The target is a DUF4180 domain-containing protein from uncultured Porphyromonas sp., and the binder is a nanobody, a single antibody domain that reaches its target mainly through three loops. The chemical problem is one of contrast. The site combines a helix lined with acidic side chains and an adjoining patch of greasy ones, so a single binder loop has to satisfy charge and bury hydrophobic surface within a short span. Every structure and every outcome described here is computed by a prediction model; none has been tested at the bench.

Target sequence: MKVQTHQVGGRLLAEILSDQVILGTVEDALDLIGNMSYQGFDGVMVYEHNVPPEFFVLRNRLAGEILQKFAQYALSLTLIGDFGPYASPSLRDFIRESNARGQIRFVSTLEEALR
Starting binder sequence: EVQLQASGGGLVQAGGSLRLSCAASGRTFSSYTMAWFRQAPGKEREFVTAINWNGGSTSYTDSVKGRFTISRDNAKNTVYLEMNSLKPEDTAVYYCATKRSRSPFVTPLEEFYSYWGQGTQVTVSS

This is the structural model for those sequences.
Amino acid sequence: MKVQTHQVGGRLLAEILSDQVILGTVEDALDLIGNMSYQGFDGVMVYEHNVPPEFFVLRNRLAGEILQKFAQYALSLTLIGDFGPYASPSLRDFIRESNARGQIRFVSTLEEALR
Amino acid sequence: EVQLQASGGGLVQAGGSLRLSCAASGRTFSSYTMAWFRQAPGKEREFVTAINWNGGSTSYTDSVKGRFTISRDNAKNTVYLEMNSLKPEDTAVYYCATKRSRSPFVTPLEEFYSYWGQGTQVTVSS
């Protein structure tokens, strides 16, 4: 597992390079948040495959709890992937609102994540 | 429901070495991240080092890098801290702490650790 550092407009962003699930539980999220905050990162970028499929099923609350922890610790999170296969009206609305606020973003490419 | 016993502290001269141990009981150790924190008199408790559940990831605070080494023996449910080139600034009570996690990341933030040992005193004289 590797962490690639990106500096964008005075912000330090961590890209997680792993083929494993990294954000499988709230405890996993707290470990990542604590580690990245301690190193001085302002945000973390993970790929779609770094979260479990349950993340996109909003009724099980996993995504909400994880995202609340990122907000609590003032660390941005960007998910990079193709979210069309998961699309439900509620997920589509959630993604749209989240992208508009900007702390938690769903994007399709690393280039978009770095903007 | 996890009980931790830290040991191996003592008095040592500057430049000397000590080995601390933290033995865990109550649950399998192989799903737990282990950390050492220390608290000097009149100071806030600070992170020293951590090792994840399988030993694949470690982290060290800057002041101990190159001098301290964390390791674990899951068969014995024990984590070790080898402390070399000790300095008077290393004088503190050393606490082991743990949390359930199979993450490849270890957190230095003490509020995320669920179970704590009683600590062992390390005193480094000049």

Residues are numbered sequentially along each chain as shown, not by an antibody scheme. On the target, Glu27, Asp28 and Asp31 supply the negative charge, while Met1, Val3, Ile16, Ile22, Leu32 and Met36 form the hydrophobic patch. Gly34, Asn35, Tyr38 and Tyr73 lie along the rest of the site. In the starting model the third loop of the binder, CDR3, makes all the listed contacts. Its Lys99 forms a salt bridge with target Asp31, its Ser101 hydrogen-bonds to the same aspartate, and its Phe105 sits in the hydrophobic patch. Each mutant below carries one substitution on the incumbent, the best design so far, and replaces it only if it ranks higher.

The first mutant carries V106I in the binder. It is likely a better binder than the incumbent, by a plain margin, and becomes the new incumbent. Residue 106 follows Phe105 in CDR3, and its backbone hydrogen-bonds to target Asn35 both before and after the change. The listed contacts therefore do not explain the gain; the extra bulk of isoleucine may help the loop hold its shape.

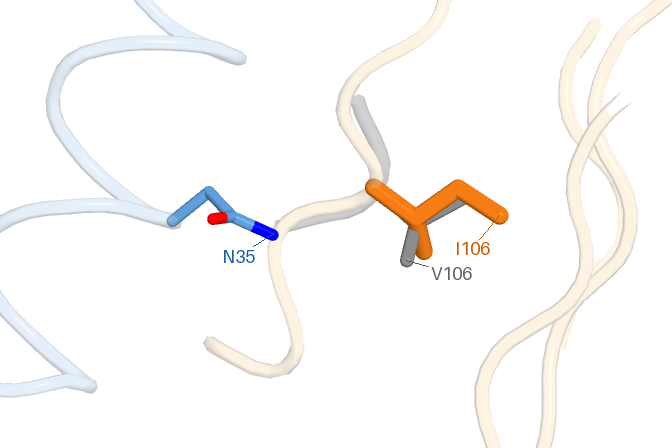
Close-up of V106I beside target Asn35, with the old side chain in gray, the new one in orange and the target in blue. Each close-up shows one of several predicted models, with close polar atoms joined by dashes; some don't hold up in repeat predictions, and the text doesn't count them.

The next mutant carries S101K. The substitution is predicted to make binding much weaker, and the incumbent stays. Ser101 of the binder hydrogen-bonds to target Asp31. With lysine the model no longer settles on a reliable placement, so no new contact can be read. Lysine's positive charge should suit the acidic helix, which suggests that its length is the difficulty.

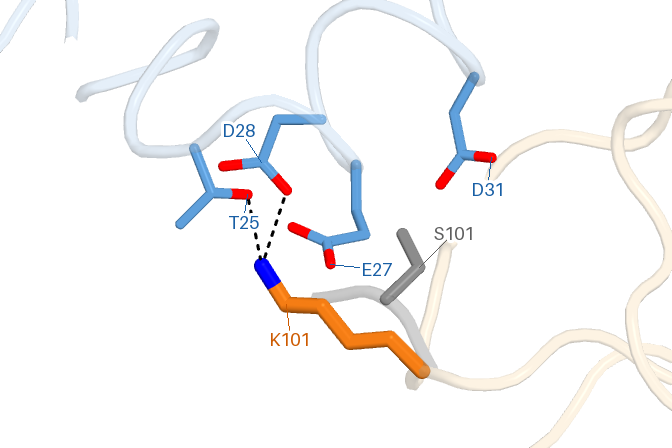
Close-up of S101K near target Thr25, Glu27, Asp28 and Asp31.

At the neighbouring position the mutant carries R102K. It is modelled as binding the target far more loosely than the incumbent, which is retained. Arg102 of the binder makes only marginal contact with target Asp28, and the lysine version has no trustworthy pose. Both side chains are long and positively charged, so neither the contacts nor simple charge explains so large a loss.

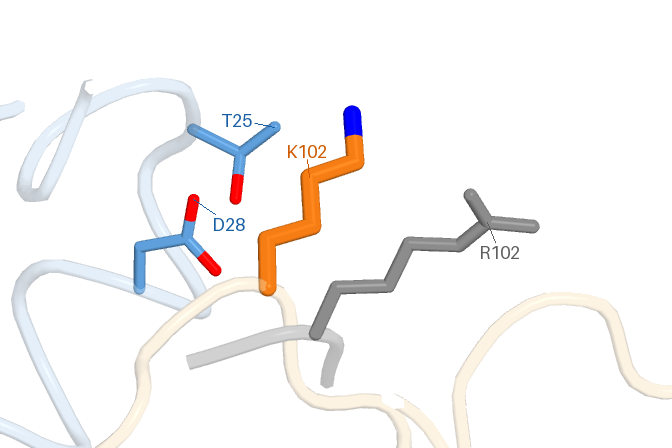
Close-up of R102K near target Thr25 and Asp28, with the mutant laid onto the earlier design's pose.

Position 101 is then tested with S101R. This mutant is likely a far poorer binder than the incumbent, and is set aside. The hydrogen bond from Ser101 to target Asp31 is again the contact at stake, and again the model offers no dependable arrangement in its place. Arginine, like lysine, is much larger than serine, which is consistent with a lack of room here.

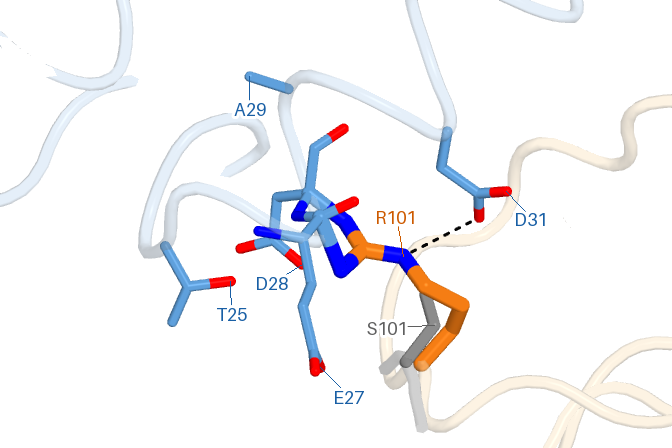
Close-up of S101R near target Thr25, Glu27, Asp28, Ala29 and Asp31.

The following mutant carries P104A. The substitution is expected to make binding much weaker, and the incumbent is unchanged. Pro104 of the binder rests against target Met1 and Ile22, at the edge of the hydrophobic patch. Alanine keeps only a faint touch on Met1, and the neighbouring Ser103 loses its contact with target Asp28. The smaller side chain probably buries too little surface.

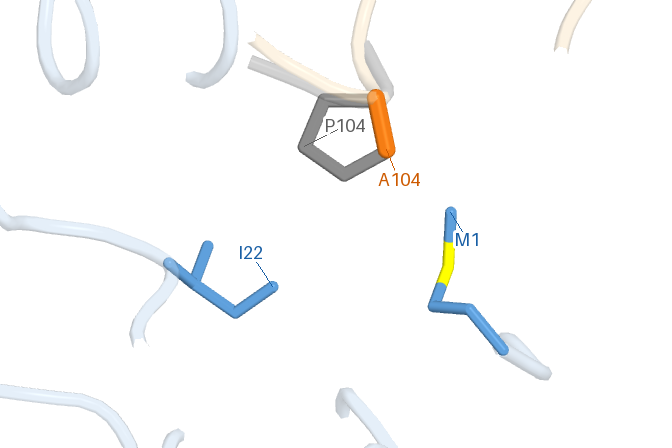
Close-up of P104A near target Met1 and Ile22.

Next comes S103D. This mutant is predicted to bind the target far more loosely than the incumbent, and is not carried forward. Ser103 of the binder lies against target Asp28 and Asp31, and with aspartate the predicted complex loses its definition. A negative side chain placed beside two others is likely to be repelled, whereas serine is small and uncharged.

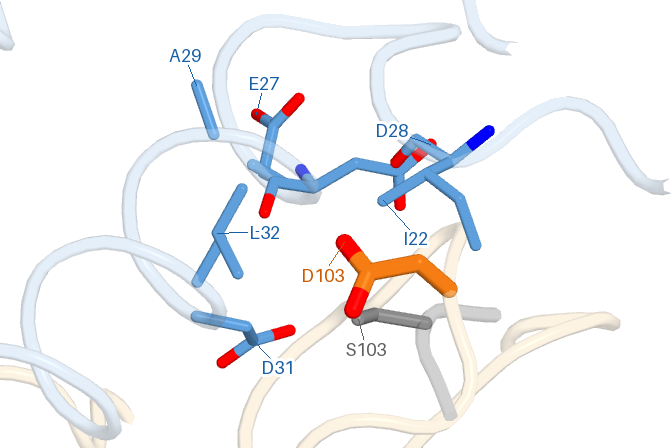
Close-up of S103D near target Ile22, Glu27, Asp28, Ala29, Asp31 and Leu32, with the mutant laid onto the earlier design's pose.

Towards the end of CDR3 the mutant carries F112M. It is likely a better binder than the incumbent, again by a plain margin, and it takes over with both Ile106 and Met112. Phe112 of the binder contacts target Leu30, Gly34 and Tyr73, and methionine touches the same three residues. The contact list does not account for the gain, though it does show that an aromatic ring is not required; a flexible hydrophobic chain may simply fit more easily.

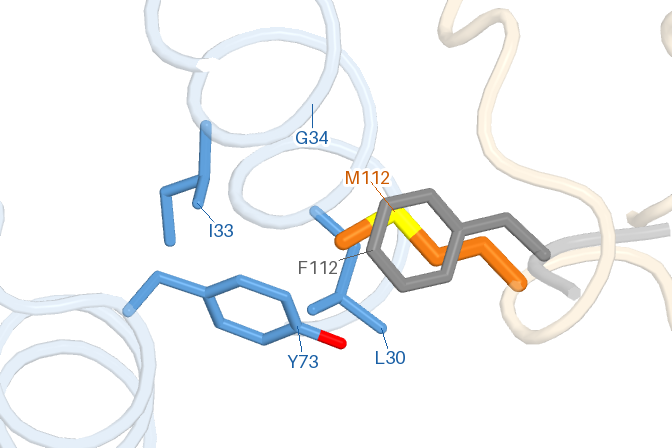
Close-up of F112M near target Leu30, Ile33, Gly34 and Tyr73.

The mutant that follows carries P108T. The substitution is predicted to make binding much weaker, and the incumbent stands. Pro108 of the binder packs against the ring of target Tyr38, and the threonine version yields no pose worth interpreting. Threonine is more polar and lacks proline's rigid ring, so it may both pack less well and loosen the loop.

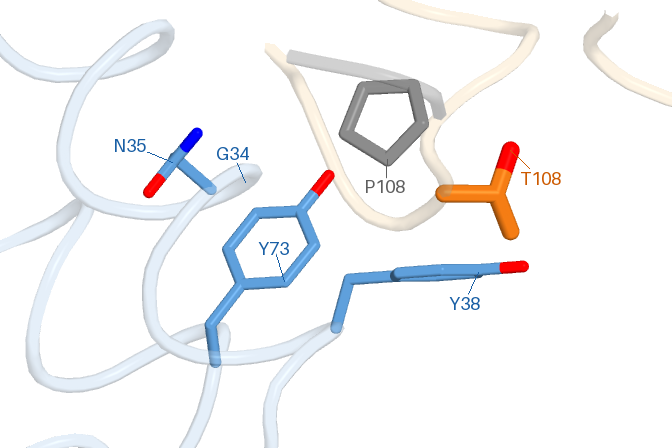
Close-up of P108T near target Gly34, Asn35, Tyr38 and Tyr73, with the mutant laid onto the earlier design's pose.

S101R is now repeated, this time on the incumbent that contains Met112. The mutant is modelled as binding the target far more loosely, and the incumbent remains. Here the pose can be read. Arg101 forms salt bridges with target Asp28 and Asp31 and also contacts Glu27. In exchange, Lys99 of the binder loses its hydrogen bond to the backbone of Glu27, Ser103 leaves Asp28 and Pro104 leaves Ile22. The added charge pairs evidently do not guarantee a better prediction; the displaced neighbours may be the cost of the larger side chain.

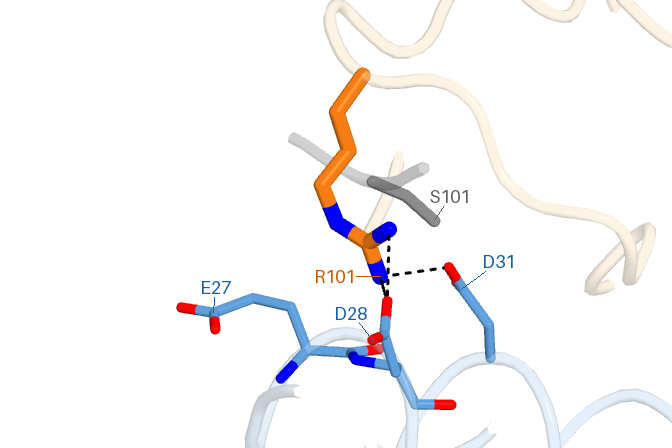
Close-up of S101R, made on the incumbent with Met112, near target Glu27, Asp28 and Asp31.

The same position next receives S101H. This mutant is likely a far poorer binder than the incumbent, which is kept. The serine contact with target Asp31 is no longer defined, because the model does not place the histidine version with any confidence. Histidine is shorter than lysine or arginine but still much bulkier than serine, so the size argument extends to it.

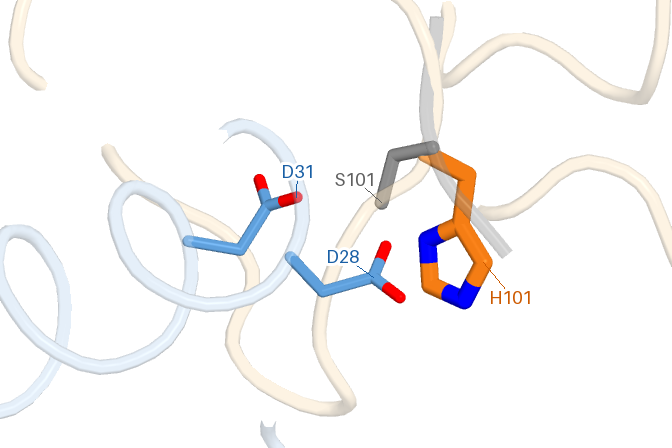
Close-up of S101H near target Asp28 and Asp31, with the mutant laid onto the earlier design's pose.

Position 102 is revisited with R102N. The substitution is predicted to make binding much stronger, and Asn102 joins Ile106 and Met112 in the new incumbent. In both designs the backbone of residue 102 hydrogen-bonds to target Asp28, so this contact is preserved rather than gained. The contacts alone do not explain the size of the effect. One possibility is that the shorter, uncharged asparagine lets the loop settle more easily than a long, charged side chain does.

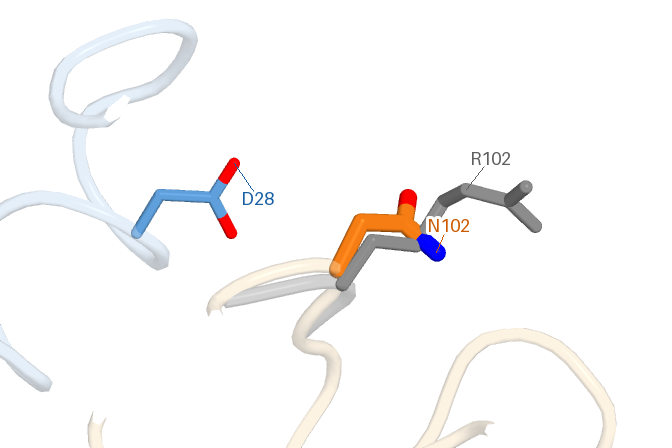
Close-up of R102N near target Asp28.

The next mutant carries L109V. It is modelled as binding the target about as well as the incumbent, which is therefore retained. Leu109 of the binder contacts target Gly34 and Tyr73; valine, being shorter, keeps only a slight touch on Gly34. The lost contact appears to matter little to the prediction.

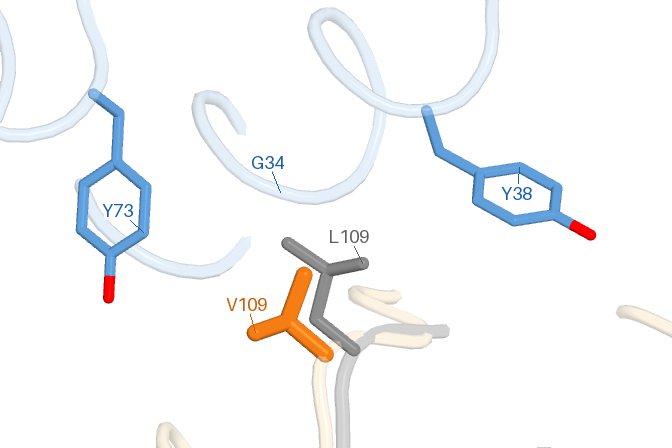
Close-up of L109V near target Gly34, Tyr38 and Tyr73.

In the middle of the loop the mutant carries T107I. It is likely a far poorer binder than the incumbent, and is rejected. Thr107 of the binder lies against target Asp31 and Gly34, and no reliable geometry emerges for isoleucine. Replacing a hydroxyl-bearing side chain with a larger, wholly hydrophobic one is probably unfavourable beside an aspartate.

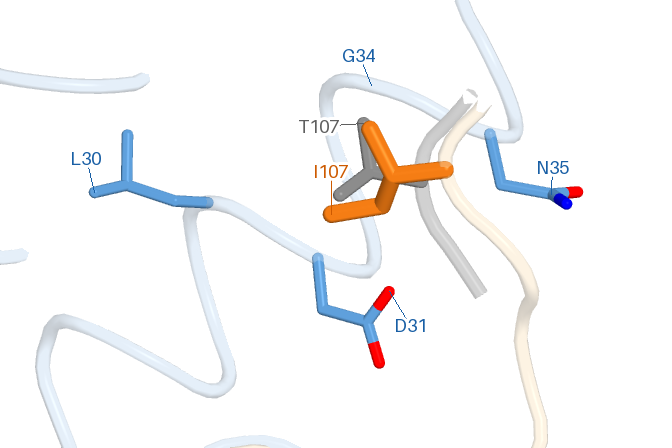
Close-up of T107I near target Leu30, Asp31, Gly34 and Asn35.

Position 102 is examined once more with N102P. The substitution is expected to make binding much weaker, and Asn102 stays. The backbone hydrogen bond to target Asp28 is the contact at risk, and the proline version lacks a confident model. Proline restricts the backbone, which may prevent the loop from adopting the shape this bond needs.

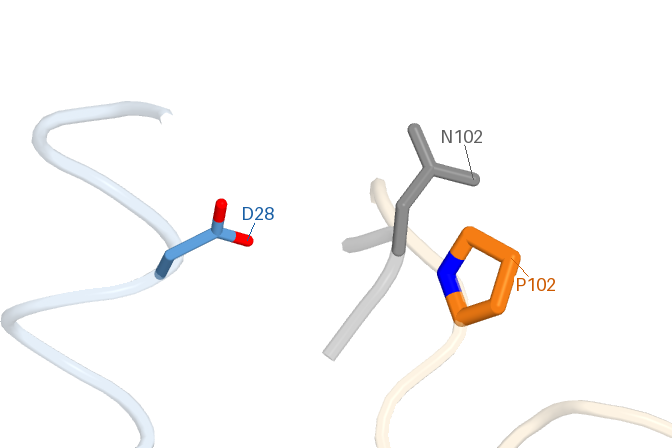
Close-up of N102P near target Asp28.

The mutant after that carries F105D. It is predicted to bind the target far more loosely than the incumbent, and is discarded. Phe105 of the binder fills the hydrophobic patch, touching target Met1, Val3, Ile16, Ile22, Leu32 and Met36 as well as Asp31 and Asn35. With aspartate the predicted interface is no longer defined. A charged side chain is poorly suited to such greasy surroundings.

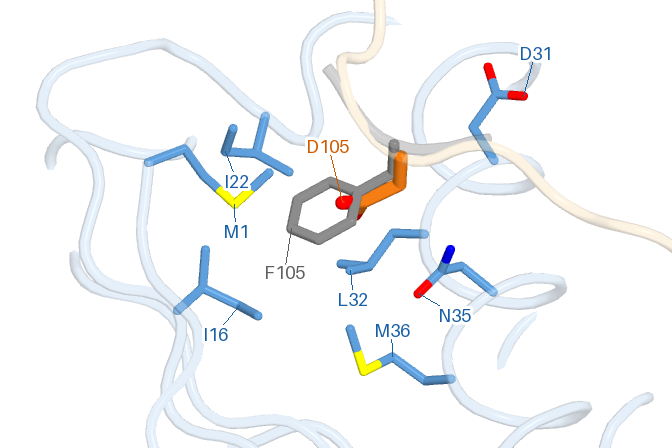
Close-up of F105D near target Met1, Ile16, Ile22, Asp31, Leu32, Asn35 and Met36, with the mutant laid onto the earlier design's pose.

One further mutant carries E111P. It is likely on par with the incumbent, which is left as it is. Glu111 of the binder only grazes target Tyr73, and proline makes no steady contact with the target. With so little at stake at this position, a neutral result is unsurprising.

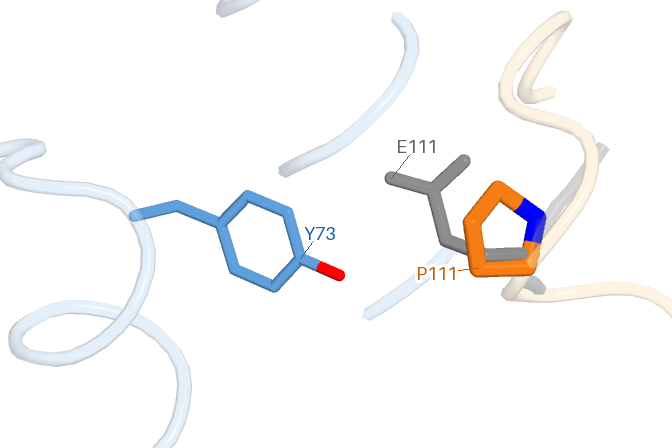
Close-up of E111P near target Tyr73.

The best design overall is thus the incumbent carrying V106I/F112M/R102N, which is predicted to bind far better than the starting nanobody.

Final binder sequence: EVQLQASGGGLVQAGGSLRLSCAASGRTFSSYTMAWFRQAPGKEREFVTAINWNGGSTSYTDSVKGRFTISRDNAKNTVYLEMNSLKPEDTAVYYCATKRSNSPFITPLEEMYSYWGQGTQVTVSS

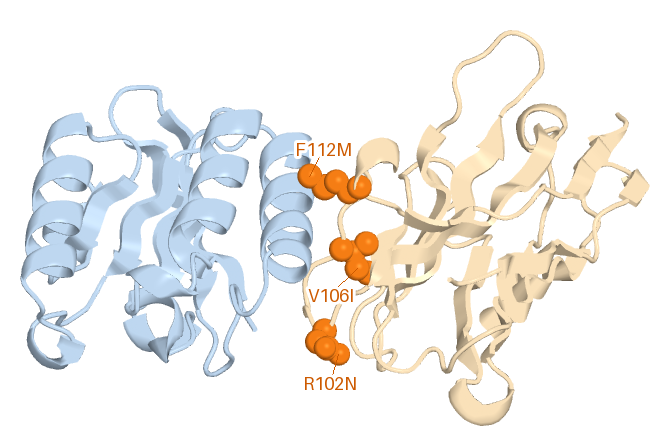
The whole final complex, with the target in pale blue, the binder in pale orange and the side chains that differ from the start as orange spheres.

Taken together, the predictions favor a CDR3 that meets the acidic helix with small side chains and the hydrophobic patch with a large one. Phe105 is the centre of the interface, and its place calls for a hydrophobic residue, not a charged one. Pro104 and Pro108 flank it, and neither alanine at the first nor threonine at the second is an adequate substitute. Near target Asp28 and Asp31, position 101 favors serine over lysine, arginine or histidine, even when arginine gains salt bridges, and position 103 should not carry a negative charge. Lys99 already pairs with target Glu27 and Asp31 and seems worth keeping, although no mutant tests it. Position 102 favors asparagine over arginine, lysine or proline, and position 107 favors threonine over isoleucine. Isoleucine at 106 and methionine at 112 are each preferred to the original residue, for reasons the contacts leave open. Positions 109 and 111 tolerate the single change tried at each, and so offer some freedom. The main things to avoid are bulk at position 101, negative charge beside the aspartates and any charge in the hydrophobic patch.